The surface this binder covers on GabR, a bacterial HTH-type transcriptional regulator, is mainly the end of a helix and the loop that follows it, together with the nearby N-terminus. It offers a mix of hydrophobic side chains, charged groups and exposed backbone. The binder is an antibody Fv. All structures and binding outcomes here are computed predictions, and none comes from an experiment.

Target sequence: MFDIDLQSRTPIYEQLYRRVTELVVKRQLMPGDKLPSVRGLAKSLGVNPNTVSKAFQNLERDGVIYSLPGRGSFISEKKSDTIRENAMADFRKAATEAVLSGLEEDVIISAVKEIYKKGSGGSND

Starting design: VH: QITLKESGPTLVKPTQTLTLTCTFSGFSAATSVARVSWIRQPPGKALEWLALITLFGNKRNNPSLKSRLTVTKDTSKNQVVLTMTNMDPVDTATYYCARSEYKGSLGYWGQGTLVTVSS VL: DIQMTQSPSSLSTSVGDRVTITCRASQGVSKYVAWYQQKPGKAPKLLIYEASNLVSGVASRFSGSGSGTDFTFTISSLQPEDVATYFCQQIYTSVFTFGQGTKLEIK

Binder residues carry H: for the heavy chain or L: for the light chain, and residues without a prefix belong to the target. Numbering runs sequentially along each chain. Each variant is made from, and compared with, the working design, meaning the best one so far.

## Variant 1

What happens with H:Arg35→Ser/H:Tyr102→Leu, which shortens a charged side chain in CDR-H1 and removes a ring from CDR-H3?

Result: The variant comes out behind in the prediction and is set aside. H:Arg35 lies against the target's Gln28 and Met30, with its backbone hydrogen bonded to Gln28, while H:Tyr102 only grazes Gly122 and Asn124. Serine is probably too short to replace the arginine's packing, but the variant cannot be placed reliably on the target, and either change could be responsible.

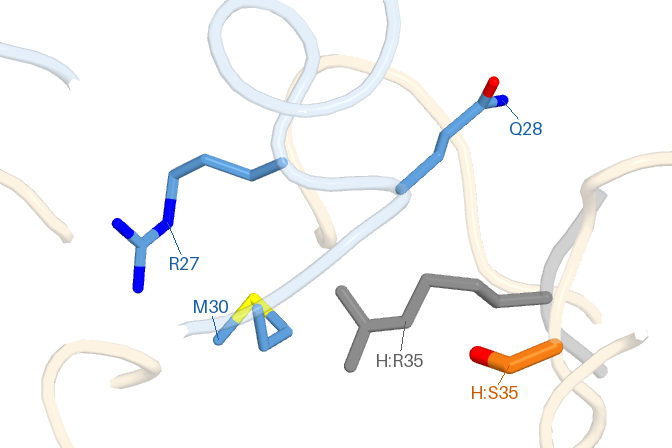
H:Arg35→Ser near the target's Arg27, Gln28 and Met30, with the old side chain in gray, the new one in orange and target residues in blue. Each close-up shows one of several predicted models, with close polar atoms joined by dashes; the text counts only contacts that most of the models share.

## Variant 2

How does the design fare with larger side chains in CDR-H2 and CDR-H3, through H:Asn58→Phe/H:Gly104→Arg?

Result: The pair is expected to hurt badly and is dropped. H:Asn58 rests on Asp33 and hydrogen bonds to the backbone of Lys34, which a phenylalanine side chain cannot do. H:Gly104 forms a hydrogen bond with Lys26, backbone to backbone, a close approach that may leave little room for arginine. No dependable model of the new complex is available to check either idea.

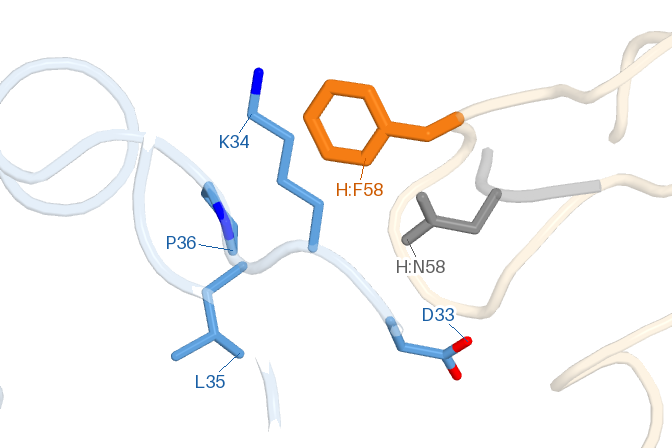
H:Asn58→Phe beside the target's Asp33, Lys34, Leu35 and Pro36.

## Variant 3

What follows from removing side chains in CDR-H3 with H:Ser100→Gly/H:Lys103→Gly?

Result: The prediction is about level, so the working design stays. Position 100 gives up only faint contact with Gln28 and Asn124. H:Lys103 holds a positive charge near the target's likewise positive Arg84, and the glycine removes that charge and makes a backbone hydrogen bond with Lys26. These apparent gains may be offset by a more flexible loop.

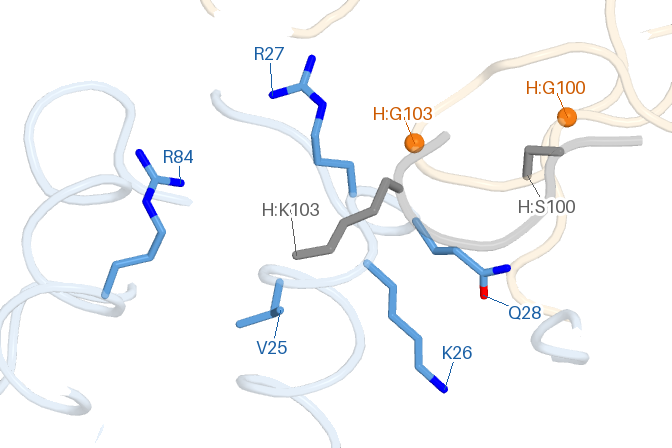
H:Ser100→Gly/H:Lys103→Gly with the target's Lys26, Gln28 and Arg84.

## Variant 4

Does H:Gly104→Leu/L:Tyr92→Phe, which makes CDR-H3 and CDR-L3 more hydrophobic, help or hurt?

Result: It is expected to hurt, and neither change is kept. L:Tyr92 only brushes Arg27, whereas H:Gly104 sits against the backbone of Lys26. The new contacts are uncertain, but a setback with leucine as well as arginine suggests that position 104 needs glycine's small size or backbone freedom.

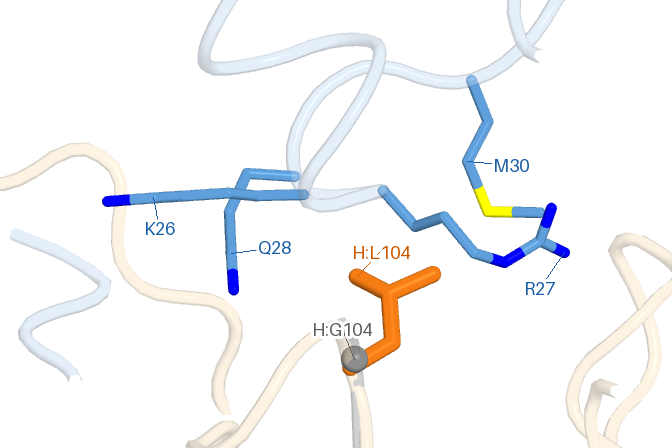
H:Gly104→Leu, overlaid on the earlier design's pose, near the target's Lys26, Arg27, Gln28 and Met30.

## Variant 5

What is the effect of H:Phe56→Tyr/L:Glu50→Leu, adding a hydroxyl in CDR-H2 and removing a charge in CDR-L2?

Result: This variant falls behind in the prediction, leaving the working design as it is. H:Phe56 nestles among the hydrophobic Phe2, Leu29 and Pro36, where a hydroxyl may be unwelcome. L:Glu50 forms a salt bridge with Arg84 that leucine cannot make. Either cost is plausible, though the variant's position on the target is unresolved.

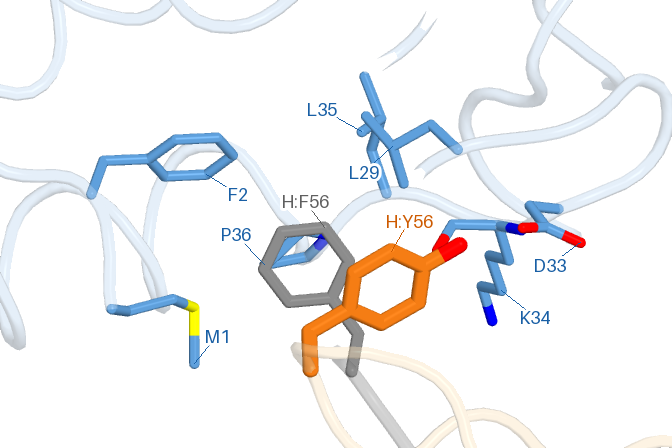
H:Phe56→Tyr among the target's Met1, Phe2, Leu29 and Pro36.

## Variant 6

Where does H:Phe27→Tyr/H:Gly104→Arg, in CDR-H1 and CDR-H3, leave the design?

Result: It lands far behind in the prediction and is discarded. H:Phe27 has no consistent contact with the target, and the variant yields no trustworthy complex. Arginine at 104 now accompanies a large setback with different partner changes, which points to crowding near Lys26 without proving it.

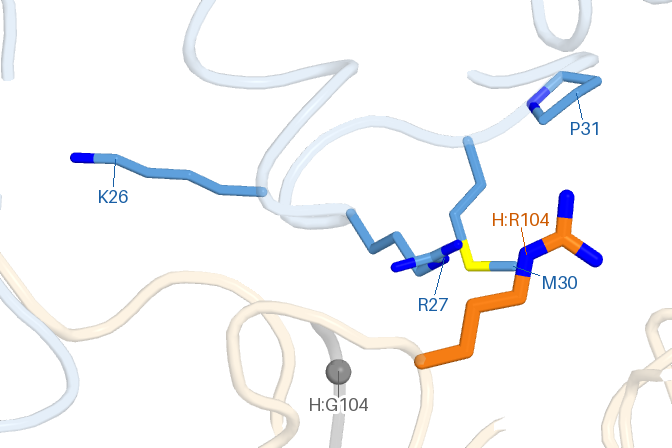
H:Gly104→Arg with the target's Lys26, Arg27, Met30 and Pro31.

## Variant 7

What if CDR-H1 gains a little bulk and CDR-L3 loses some, through H:Ala34→Val/L:Ile91→Ala?

Result: Together the changes are expected to hurt, so the starting design remains the working design. H:Ala34 is only just in reach of Gln28, and L:Ile91 hydrogen bonds to Arg27 through its backbone. Alanine has the same backbone groups, but the isoleucine side chain may help position them. With no reliable placement for the variant, this remains a guess.

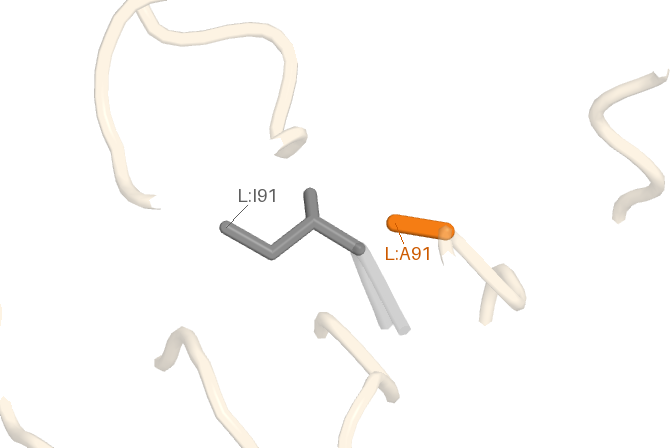
L:Ile91→Ala, with no target residue near enough to be drawn.

## Variant 8

How does H:Ala29→Leu/H:Leu55→Ser compare, with a leucine added to CDR-H1 and another taken from CDR-H2?

Result: It comes out far ahead in the prediction and becomes the working design. H:Leu55 makes only glancing contact with Met1, while the smaller serine settles against it. H:Leu29 also reaches Met1 lightly, where alanine has no lasting contact. The loops may fit the target's N-terminus better, although these modest differences do not fully explain so large a gain, and neither change can be credited alone.

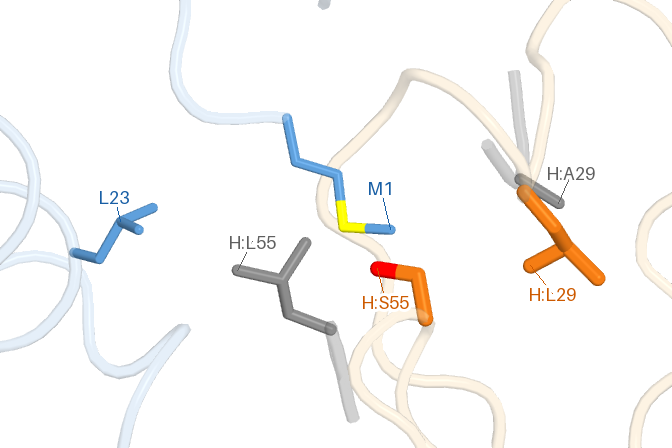
H:Ala29→Leu/H:Leu55→Ser near the target's Met1 and Leu23.

## Variant 9

What does H:Ala34→Val/H:Gly57→Asp do, pairing the CDR-H1 valine with a negative charge in CDR-H2?

Result: The pair is expected to help, and both changes are carried forward. Position 34 loses its faint touch on Gln28, and position 57 has no stable target contact before or after. Elsewhere, H:Glu101 comes to rest against Asn124. The contacts at the changed positions do not explain the gain, which may come through loop shape. The valine's presence here also suggests that L:Ile91→Ala is the likelier liability in variant 7.

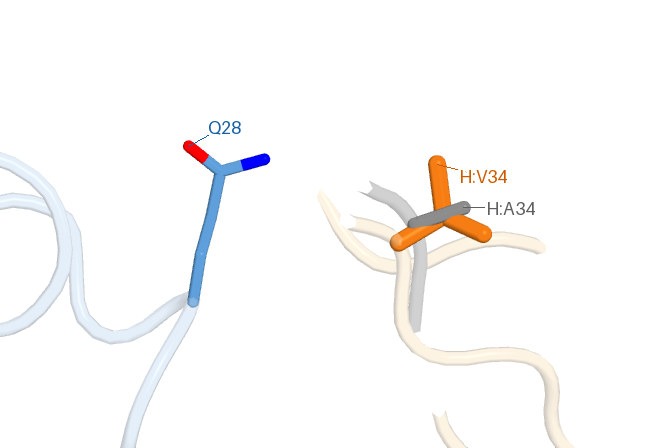
H:Ala34→Val beside the target's Gln28.

## Variant 10

How does the interface respond to H:Val33→Trp/L:Tyr49→His, in CDR-H1 and the light-chain framework?

Result: The prediction puts this variant far behind, and it is not kept. H:Val33 fits against Met1 and Leu23, with a backbone hydrogen bond to Gln28. Tryptophan covers Leu23, Gln28 and Leu29 and bonds to the Gln28 backbone, but leaves Met1. L:His49 loses the tyrosine's slight contact with Ser123.

In CDR-H3, H:Glu101 parts from Asn124, and the backbone hydrogen bond of H:Lys103 moves from Arg27 to Lys26. The large ring may make its own contacts at the expense of the wider fit, though the histidine could contribute too.

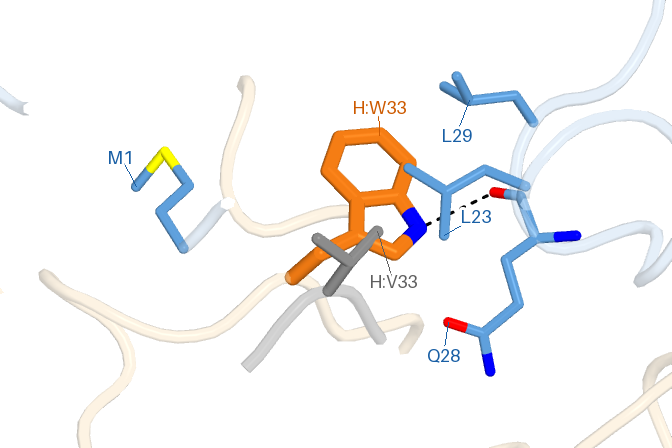
H:Val33→Trp among the target's Met1, Leu23, Gln28 and Leu29.

## Variant 11

What comes of H:Phe56→Leu/H:Arg60→Tyr, which removes one aromatic ring from CDR-H2 and adds another?

Result: The variant comes out ahead in the prediction and takes over as the working design. H:Leu56 keeps the phenylalanine's packing with Met1, Phe2 and Pro36, and although it lets go of Leu29, H:Val33 picks that residue up. At position 60, a salt bridge to Asp33 gives way to hydrogen bonds from tyrosine to both the side chain and the backbone of Asp33. The gain could reflect better shared hydrophobic packing, a more precise polar fit, or both.

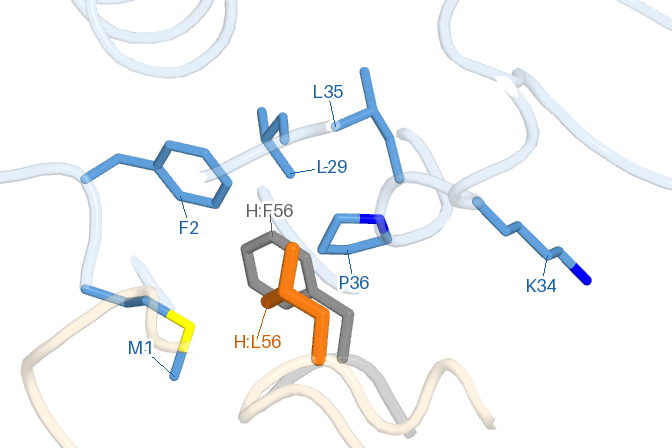
H:Phe56→Leu with the target's Met1, Phe2, Leu29 and Pro36.

## Variant 12

Which way does H:Leu56→Ser/H:Ser100→Thr, in CDR-H2 and CDR-H3, move the design?

Result: These changes are expected to hurt and are left out. Where leucine presses against Met1, Phe2 and Pro36, serine merely skims Met1, Lys34 and Pro36. H:Thr100 loses a marginal contact with Gln28. H:Val33 also releases Leu29, and H:Lys103 loses its backbone bond to Arg27. An underfilled hydrophobic patch at position 56 is the simplest reading.

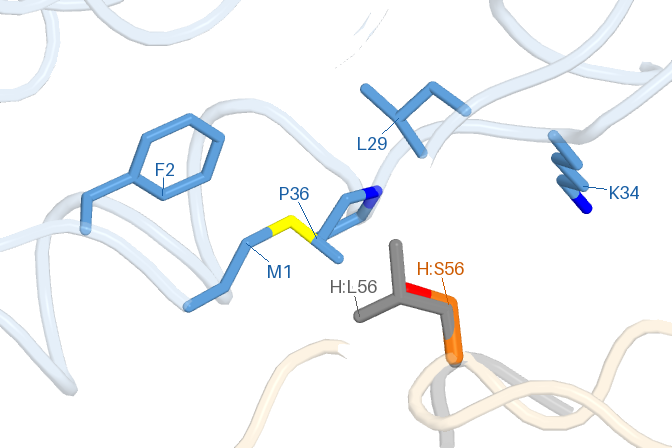
H:Leu56→Ser near the target's Met1, Phe2, Lys34 and Pro36.

## Variant 13

What about H:Arg35→Tyr/H:Leu56→Ile, with a ring in CDR-H1 and a differently branched side chain in CDR-H2?

Result: This pair ends up far behind in the prediction, and the working design stands. In that design H:Arg35 lies along Gln28 and Met30 and forms a salt bridge with Asp33, whereas tyrosine only grazes Lys26, Arg27 and Gln28. H:Ile56 keeps Met1 but trades Phe2 and Pro36 for Leu23 and Leu29.

The binder shifts on the target: H:Val33 leaves Met1, Leu23 and Leu29 for Glu22 and Lys26, and H:Thr54 meets Gln28. Losing the arginine plausibly removes an anchor, although the isoleucine's share cannot be separated.

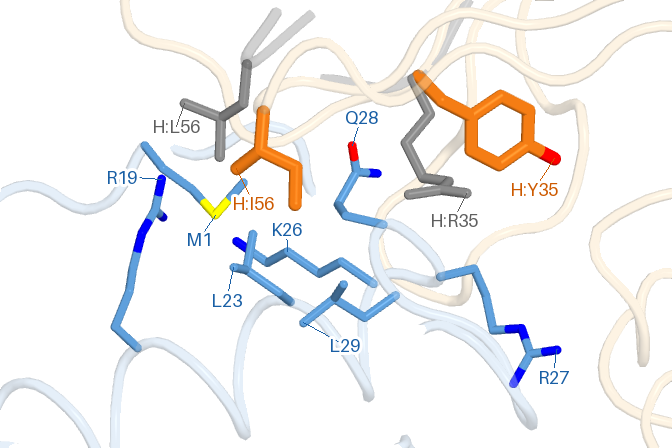
H:Arg35→Tyr/H:Leu56→Ile, with the old binder overlaid on the new pose, near the target's Met1, Leu23, Gln28 and Leu29.

## Variant 14

How do the same positions respond to H:Arg35→Asn/H:Leu56→Pro?

Result: The variant comes out behind in the prediction and is not adopted. Asparagine hydrogen bonds to the backbone of Arg27 but replaces neither the arginine's packing nor its salt bridge. Proline contacts Met1, Leu29 and Asp33, giving up Phe2 and Pro36. H:Thr54 gains contacts with Met30 and Asp33, while H:Val33 loses Met1, Leu23 and Leu29. The new contacts apparently do not repay the lost hydrophobic packing and charge pairing.

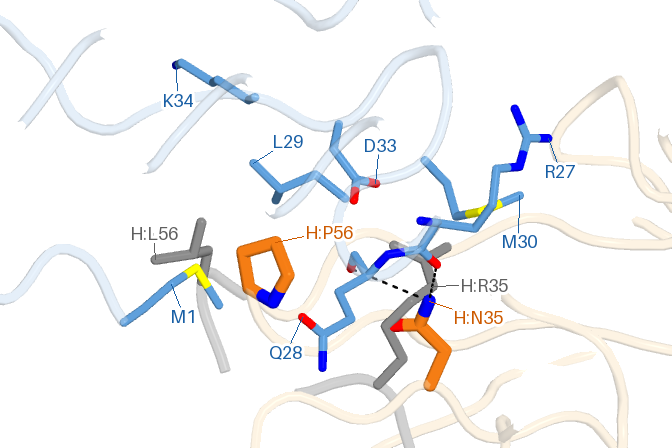
H:Arg35→Asn/H:Leu56→Pro with the target's Met1, Arg27, Leu29, Met30 and Asp33.

## The resulting design

The best design overall is variant 11, which comes out far ahead of the start in the prediction and has a confidently modelled interface. It carries H:Ala29→Leu/H:Ala34→Val/H:Leu55→Ser/H:Phe56→Leu/H:Gly57→Asp/H:Arg60→Tyr.

Final design: VH: QITLKESGPTLVKPTQTLTLTCTFSGFSLATSVVRVSWIRQPPGKALEWLALITSLDNKYNNPSLKSRLTVTKDTSKNQVVLTMTNMDPVDTATYYCARSEYKGSLGYWGQGTLVTVSS VL: DIQMTQSPSSLSTSVGDRVTITCRASQGVSKYVAWYQQKPGKAPKLLIYEASNLVSGVASRFSGSGSGTDFTFTISSLQPEDVATYFCQQIYTSVFTFGQGTKLEIK

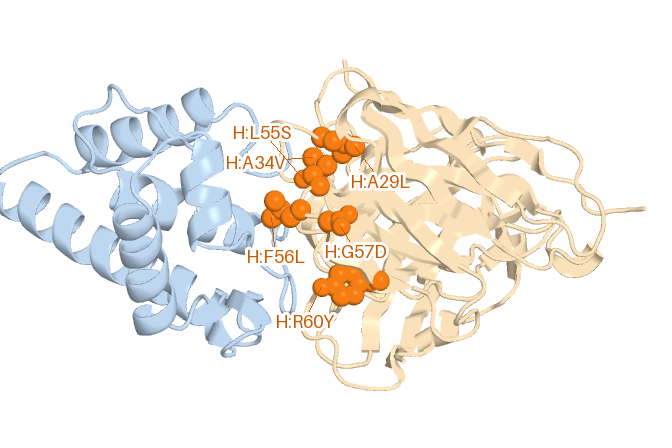
The whole final complex, with the target in pale blue, the binder in pale orange and side chains that differ from the start as orange spheres.

## What this target wants

The predictions favor moderately sized hydrophobic side chains over the patch formed by Met1, Phe2, Leu23, Leu29 and Pro36. H:Val33 and H:Leu56 share that job, and the pairing of H:Leu29 with a small H:Ser55 is favored nearby.

Along the target's loop, they favor polar side chains with suitable reach: H:Arg35 spanning Gln28 and Met30 to pair with Asp33, H:Asn58 bonding to the Lys34 backbone, and H:Tyr60 bonding to Asp33. The target's Arg27 is held by the ring of L:Tyr32 and the backbones of H:Lys103, L:Ile91 and L:Tyr92.

Because the changes come in pairs, the cautions are inferences. The predictions argue against bulk at H:Gly104, tryptophan at H:Val33, replacing H:Arg35, a small polar residue at H:Leu56 and trimming L:Ile91. They favor changes that keep the hydrophobic patch covered and the loop's polar groups paired at the same time.